# Interface edits in a nanobody against a core-binding domain protein

The target was a core-binding (CB) domain-containing protein from Hyphomicrobiales.

Target sequence: MKLIDVIDAYLSLQLSLGMRFESAHRLLRQFARAMGDVRMDEIRPQNVAEFLRGAGPLSATWALKHSVLSGLYRFAIAIQLVNGR

Starting nanobody, numbered sequentially along the chain: QVQLVESGGGVVQTGDSLMLSCTVSGHTFSKYNSGWFRQTPRKQREFVAAIFTVPGFKIYGNSVKGRFTVSRDNAKNMVYLRMNSLKPEDTAVYFCAVAPPLLVDPSREESWQYWGQGTQVTVSS

Folding the sequences together gives this model.
């Protein structure tokens, strides 16, 4: 699964449920830009660690970034289980 | 550019089923999210359904959840909307739309890049 497609589905689901976490949405868009046109399984731990350290213009703390990315990855796993992957 | 053409609209009775089709041309369809909106003469376009490039992932508007099913066929570049248990309040012009990721908010018409011209669905009481 492409990272941007998974983020797109995840954000769209949150909004459809009335969950409007603007900082989380901004963080996920920044993560997509930082990683580029990649599959989720192509993202290496060091790429994530660099994003968590705050190399970009985003003002969020390490803990917030980590929490948001954890939610994204749990969602990605859930989609794979539903689709039998 | 991408062109979208809806078909399958018509006049039906309360409780009937109807299937709309949308043909998408001009681009590789598989890279786009697809959605359906509807509009009555005095209202803004209302979100009906979206189907995402992530396999099997779909979102429905609250008023149609459980009655409508969105699907797609990437080989044919088509999006479908099966409408069951139709009610008079489902009467509207139905539009298909496509956009690349990220939609941000699929329920807003501003999130969608290319639109069809619409097909009329009329549900008689």
């Amino acid at each position: 699964m492409k990272l941007i497609d998974v983020i797109d589905a995840y954000l769209s689901l949150q909004l459809s449920l009335g969950m409007r976490f603007e900082s989380a949405h901004r963080l996920l868009r920044q993560f997509a830009r930082a990683m580029g046109d990649v599959r989720m399984d192509e993202i290496r731990p060091q790429n994530v660690a660099e994003f968590l350290r705050g190399a970009g213009p985003l003002s969020a703390t390490w803990a917030l970034k980590h929490s948001v990315l954890s939610g994204l990855y749990r969602f990605a796993i859930a989609i794979q289980l539903v689709n039998g992957r | 550019q991408v062109q979208l053409v809806e078909s399958g609209g018509g006049v039906v009775q309360t409780g009937d089923s109807l299937m709309l089709s949308c043909t998408v041309s001009g681009h590789t369809f598989s890279k786009y999210n697809s959605g359906w909106f509807r509009q009555t003469p005095r209202k803004q376009r209302e979100f009906v359904a979206a189907i995402f490039t992530v396999p099997g992932f779909k979102i429905y508007g609250n008023s149609v959840k459980g009655r409508f099913t969105v699907s797609r066929d990437n080989a044919k570049n088509m999006v479908y909307l099966r409408m069951n248990s139709l009610k008079p309040e489902d009467t509207a012009v139905y539009f298909c739309a496509v956009a690349p990721p990220l939609l941000v908010d699929p329920s807003r018409e501003e999130s969608w890049q290319y639109w069809g011209q619409g097909t009329q669905v009329t549900v008689s009481s």

All structures and changes in binding described here were predicted by computation, and none was measured.

## D105→Y

Binder D105, in CDR3, rested against target L15. Replacing it with tyrosine was predicted to diminish binding. The variant could not be placed reliably on the target, so whether the added bulk or the lost charge mattered remained unclear.

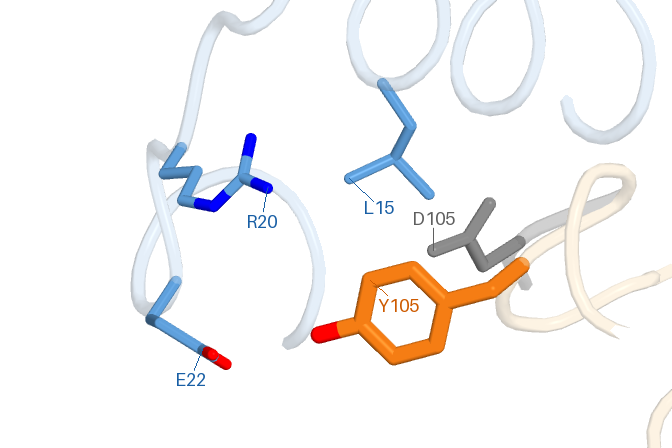
D105→Y near target L15, R20 and E22, with the old side chain gray, the new one orange and target residues blue. Here and below, any dashes link polar atoms that lie close in one sampled model; the description keeps to bonds found in a majority of the models.

## F57→P + I59→Q + V104→A

In CDR2, F57 lay against target A9, L13 and F75, and I59 against target S12 and S16. V104 in CDR3 only grazed the target. Together, the edits were predicted to destabilize the complex. No dependable structure emerged, but all three removed nonpolar surface, which may have loosened the packing.

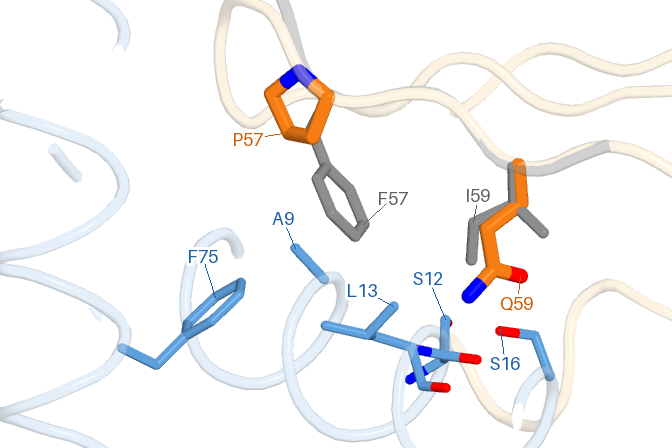
F57→P and I59→Q laid onto the earlier design's pose, with target A9, S12, L13, S16 and F75.

## P55→Q + F57→I + P101→K

P55 in CDR2 made a backbone hydrogen bond with target N83, F57 covered the patch around target L13, and P101 in CDR3 touched target I4 and D8. Predicted affinity fell. The new contacts were uncertain, although losing two prolines may have made the loops more flexible.

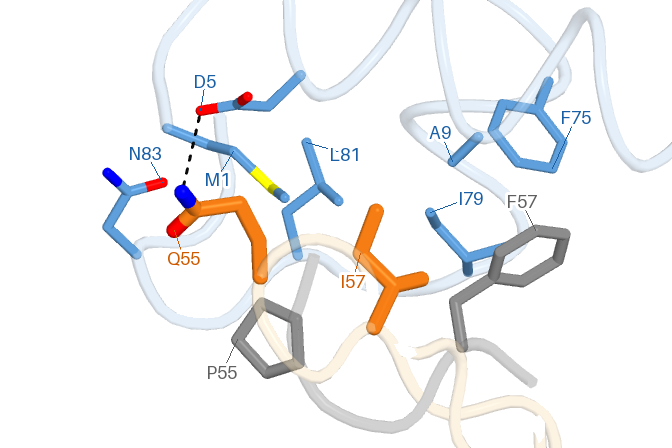
F57→I and P55→Q with target residues including A9, F75, I79 and N83.

## F52→L + T53→I + L103→H

In CDR2, F52 contacted target D8, A9 and S12, and T53 hydrogen-bonded to target D5. L103 in CDR3 made a backbone hydrogen bond with target D8. By the model, this variant was less likely to bind. Its placement was unresolved. Isoleucine lacks threonine's hydroxyl, but no single edit could be blamed.

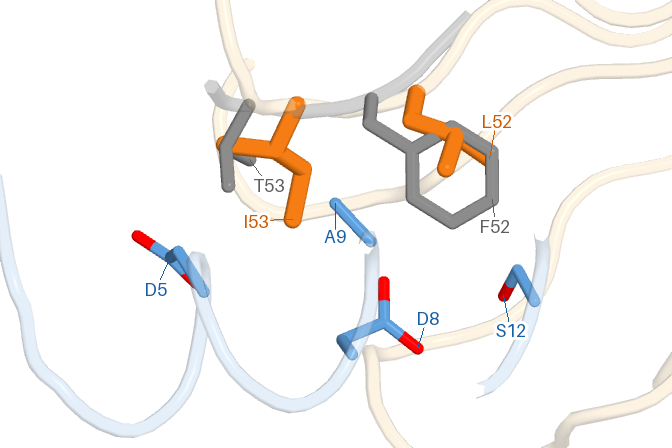
F52→L and T53→I beside target D5, D8, A9 and S12.

## L102→S

L102 in CDR3 sat among target I4, I7, D8 and R29. Serine here was predicted to boost binding, and the variant became the best design so far.

S102 formed a backbone hydrogen bond with target D8. Binder L103 gained packing against target I7, D8 and L11, while binder P101 lost its contact with target I4. The smaller residue probably let the neighboring leucine settle onto the helix.

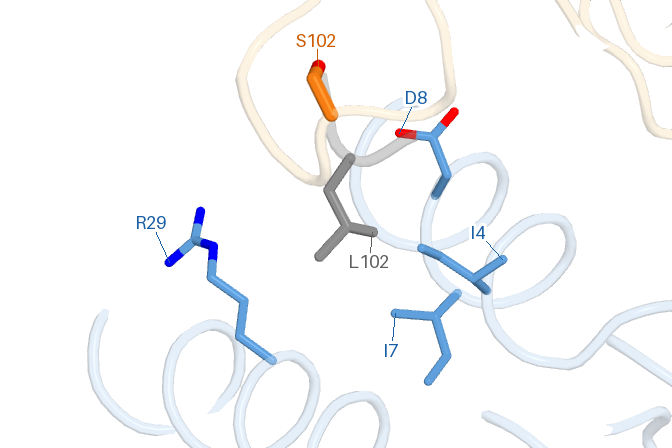
L102→S among target I4, I7, D8 and R29.

## P55→V + F57→L + L103→I

Binder P55 bonded to target N83, and F57 met target A9, L13 and F75. With S102 carried forward, L103 touched target I4, I7, D8, L11 and R29, making backbone hydrogen bonds with D8 and R29. The combination was predicted to be very harmful. It yielded no trustworthy pose, but the result suggested that hydrophobic character alone was not enough across these sites.

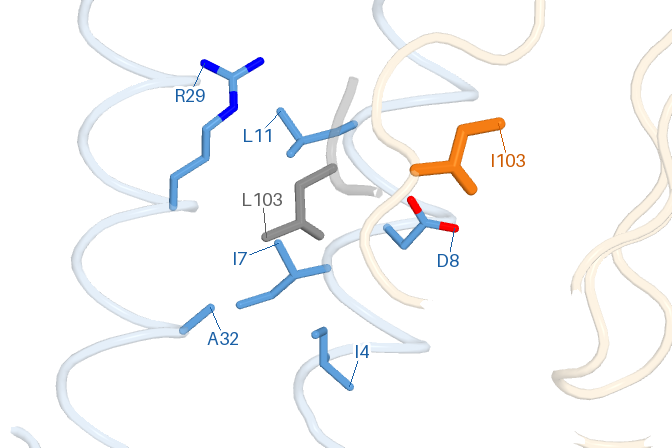
L103→I overlaid on the earlier design's pose, near target I7, D8, L11 and R29.

## N33→Y

N33 in CDR1 hydrogen-bonded to target D8. With tyrosine in its place, predicted affinity fell sharply. The bound arrangement was uncertain; a large ring would probably struggle to reproduce the short amide's bond to the carboxylate.

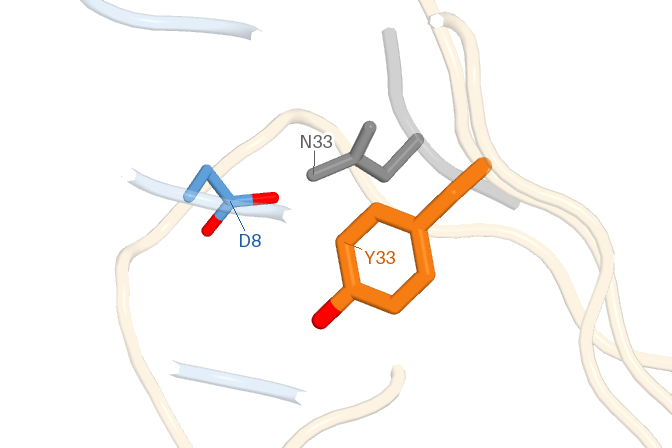
N33→Y next to target D8.

## L103→V

This edit shortened binder L103, which lay between target I4, I7, D8 and L11 and target R29. It was predicted to destabilize the complex severely. No contacts could be assigned with confidence, but the shorter, β-branched valine may have been unable to span the site.

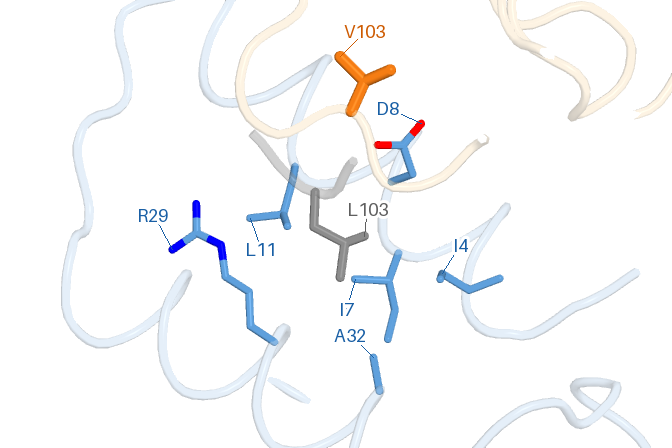
L103→V superimposed on the earlier design's pose, with target I4, I7, D8, L11 and R29.

## G56→Y

G56 in CDR2 only brushed target N83. The tyrosine variant was far less likely to bind, by the model, and had no reliable pose. So slight a contact did not explain the result. The loop may have needed glycine's small size or backbone freedom.

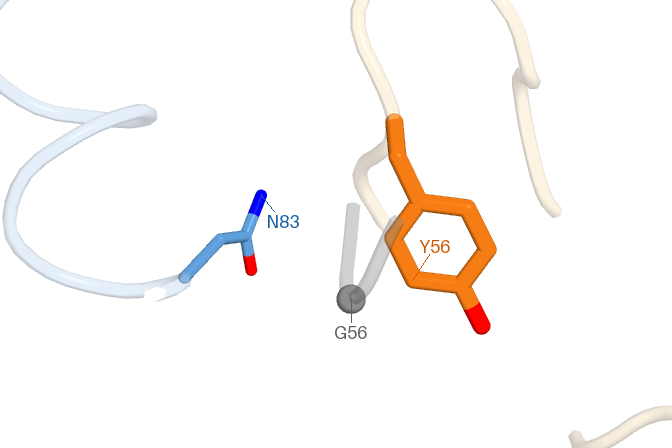
G56→Y laid onto the earlier design's pose, beside target N83.

## N33→V

Valine replaced the binder asparagine that hydrogen-bonded to target D8. The edit was predicted to diminish binding greatly. Although the complex was poorly defined, valine's side chain cannot donate a hydrogen bond. Together with the tyrosine result, this pointed to a need for a compact polar residue.

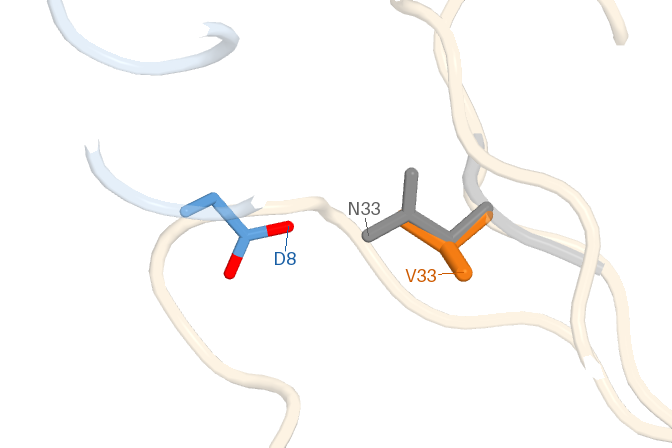
N33→V overlaid on the earlier design's pose, with target D8.

## F52→I

In the best design so far, the ring of binder F52 lay on target A9 and S12. Isoleucine was predicted to be highly harmful, and its contacts could not be established. A flat ring plausibly covered these small helix residues better than a branched chain could.

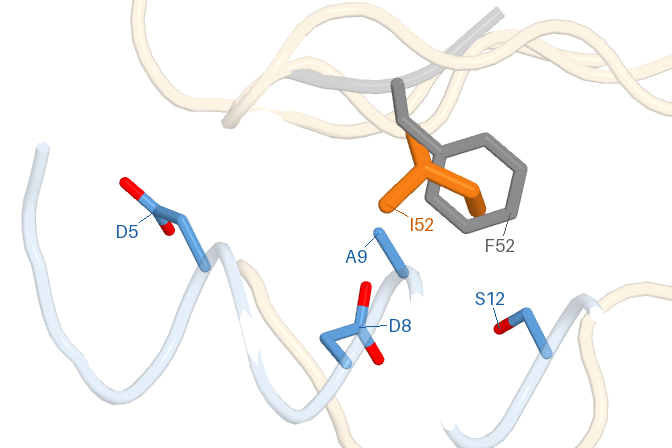
F52→I superimposed on the earlier design's pose, with target D5, D8, A9 and S12.

## P106→S

P106 in CDR3 leaned on target S12. Serine was predicted to be harmless but to bring no clear gain, and it was not kept. S106 hydrogen-bonded to target S12, apparently an even trade for the proline's packing.

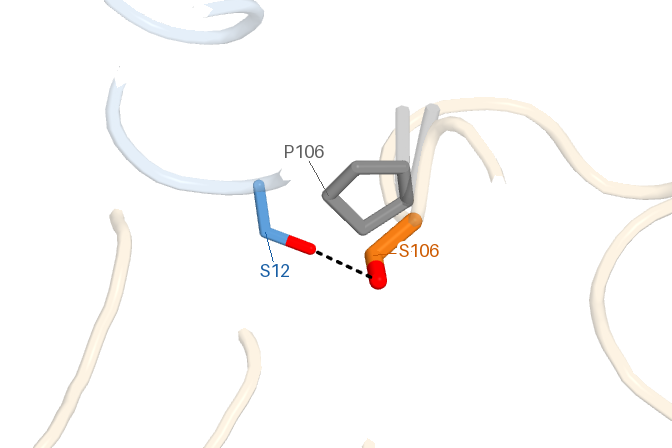
P106→S facing target S12.

## L103→K

Lysine replaced binder L103, whose neighbors included target I4, I7, L11 and R29. Predicted affinity dropped steeply. The model gave no convincing arrangement, but a positive charge would probably sit poorly among nonpolar side chains and beside an arginine.

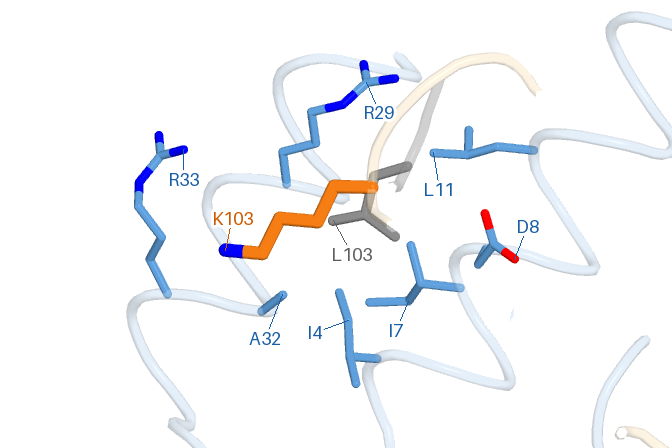
L103→K among target residues including I7, D8, L11, R29 and R33.

## P55→L + F57→L + L103→R

Binder P55 adjoined target N83, F57 covered target A9, L13 and F75, and L103 occupied the site around target L11 and R29. The three edits were predicted to destabilize the complex strongly. The geometry was left in doubt. Arginine may have shared lysine's difficulty at position 103, though the CDR2 edits could also have contributed.

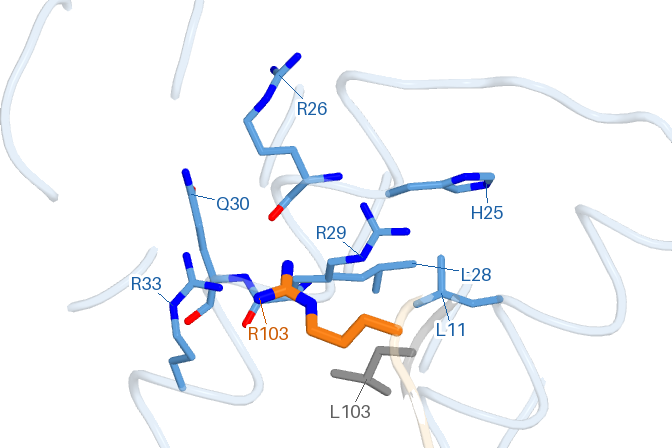
L103→R laid onto the earlier design's pose, near target L11, H25, R26, R29 and R33.

## T53→R + P55→A + A99→R

Binder T53 hydrogen-bonded to target D5, and P55 had its backbone bond with target N83. A99 in CDR3 had no consistent target contact. These edits were predicted to boost binding greatly, and all three joined S102 in the best design so far.

R53 packed against target D5 and formed a salt bridge with it, while R99 formed one with target D8. A55 lay against target I79 and N83. Binder V54 gained contact with target M1 and lost target A9, and binder P101 regained target I4. Pairing arginines with the acidic face of the helix was a likely source of the gain, although this variant did not separate the edits.

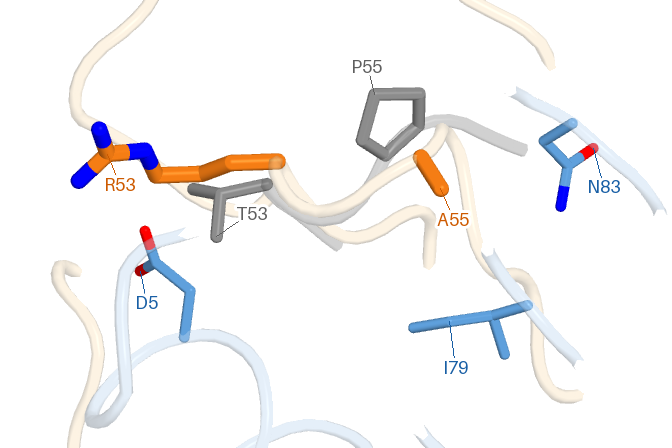
P55→A and T53→R with target D5, I79 and N83.

## P106→A

Binder P106, still resting on target S12, was changed to alanine. The edit was predicted to stabilize the complex and was carried forward.

A106 made a backbone hydrogen bond with target S12, and other CDR3 contacts shifted. P101 reached target D5, D105 reached target S12, and L103 gained target A32 while losing its packing on target I7 and its backbone bond with target D8. Removing the proline ring may have let the loop resettle. Serine had also removed it, in an earlier design and without a gain, and the contacts did not fully explain that difference.

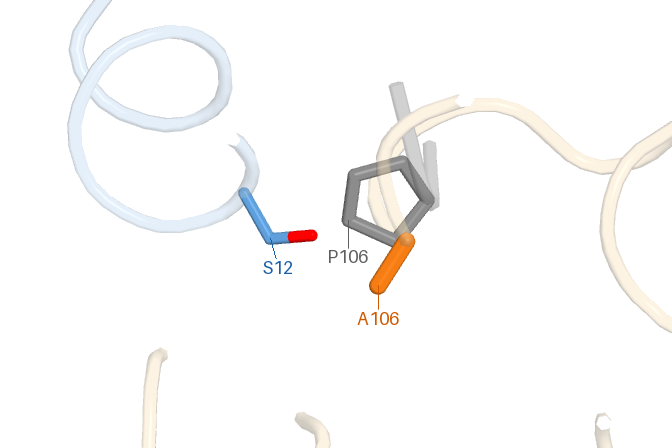
P106→A facing target S12.

## R99→H

Binder R99 formed a salt bridge with target D8. Histidine made the nanobody much less likely to bind, by the model.

H99 held no stable contact with the target. Binder P101 moved from target I4 and D5 to D8, and binder L103 left target A32 and returned to I7 and D8. Histidine is shorter and mostly uncharged, so this single edit supported an important role for the salt bridge.

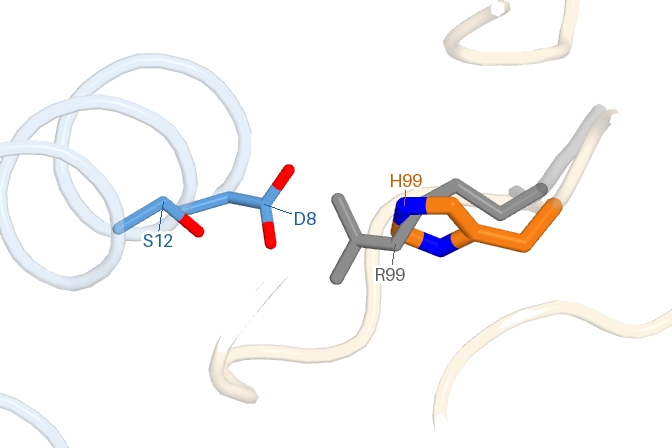
R99→H near target D8 and S12.

## R53→Y + R99→K + P100→K

Binder R53 and R99 were paired with target D5 and D8, respectively, and P100 in CDR3 lightly touched target D8. Predicted affinity fell far below that of the best design so far.

Y53 scarcely reached target D5, whereas K99 kept a salt bridge with target D8 and K100 stayed at the margin. Binder F57 lost its contact with target A9. The missing salt bridge to target D5 was a plausible cause, but effects from either lysine could not be excluded.

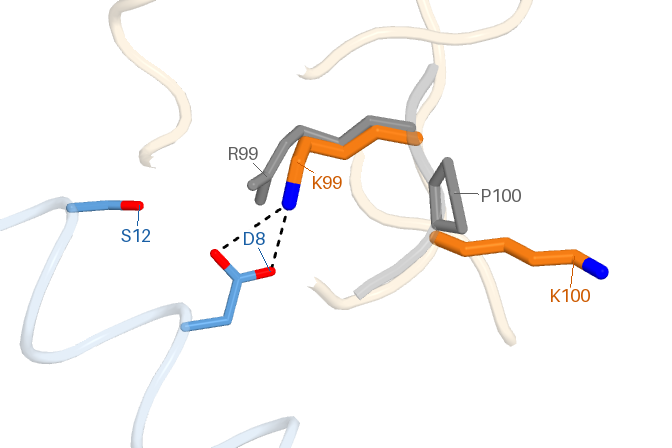
R99→K and P100→K near target D8 and S12.

## T53→R + P55→A + A99→R + L102→S + P106→A

The best design overall carried these five edits. By the model, it was far more likely to bind than the starting nanobody, and its interface was predicted with moderate confidence.

Final sequence: QVQLVESGGGVVQTGDSLMLSCTVSGHTFSKYNSGWFRQTPRKQREFVAAIFRVAGFKIYGNSVKGRFTVSRDNAKNMVYLRMNSLKPEDTAVYFCAVRPPSLVDASREESWQYWGQGTQVTVSS

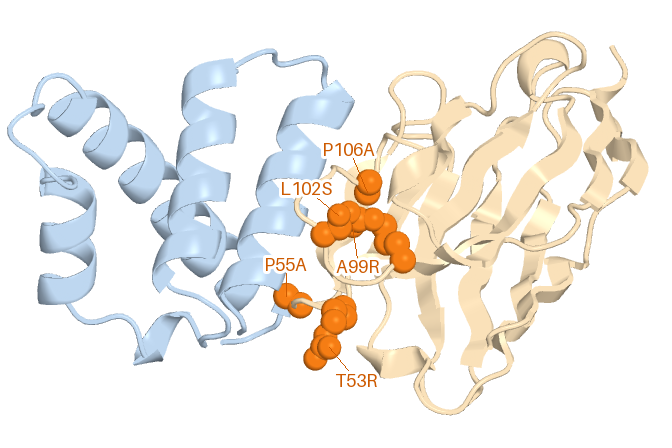
The whole final complex, with the target pale blue, the binder pale orange and side chains that differ from the start as orange spheres.

The predictions favored a binder that met the acidic pair D5 and D8 on the target's first helix with arginines at positions 53 and 99. Target D8 also took hydrogen bonds from binder N33 and, through the backbone, S102. Around this polar center, the favored design had an aromatic F52 over target A9 and S12, and nonpolar V54, A55, F57 and I59 along the surface that included target L13, F75 and I79. In CDR3, the predictions preferred small residues at 102 and 106 and leucine at 103, facing target R29 and A32.

They disfavored tyrosine or valine at binder position 33, isoleucine at 52, tyrosine at 56 or 105, histidine at 99, and a shorter or positively charged side chain at 103. Every variant that replaced F57 also lost predicted affinity, but each carried other edits, so the case for keeping that ring was less direct.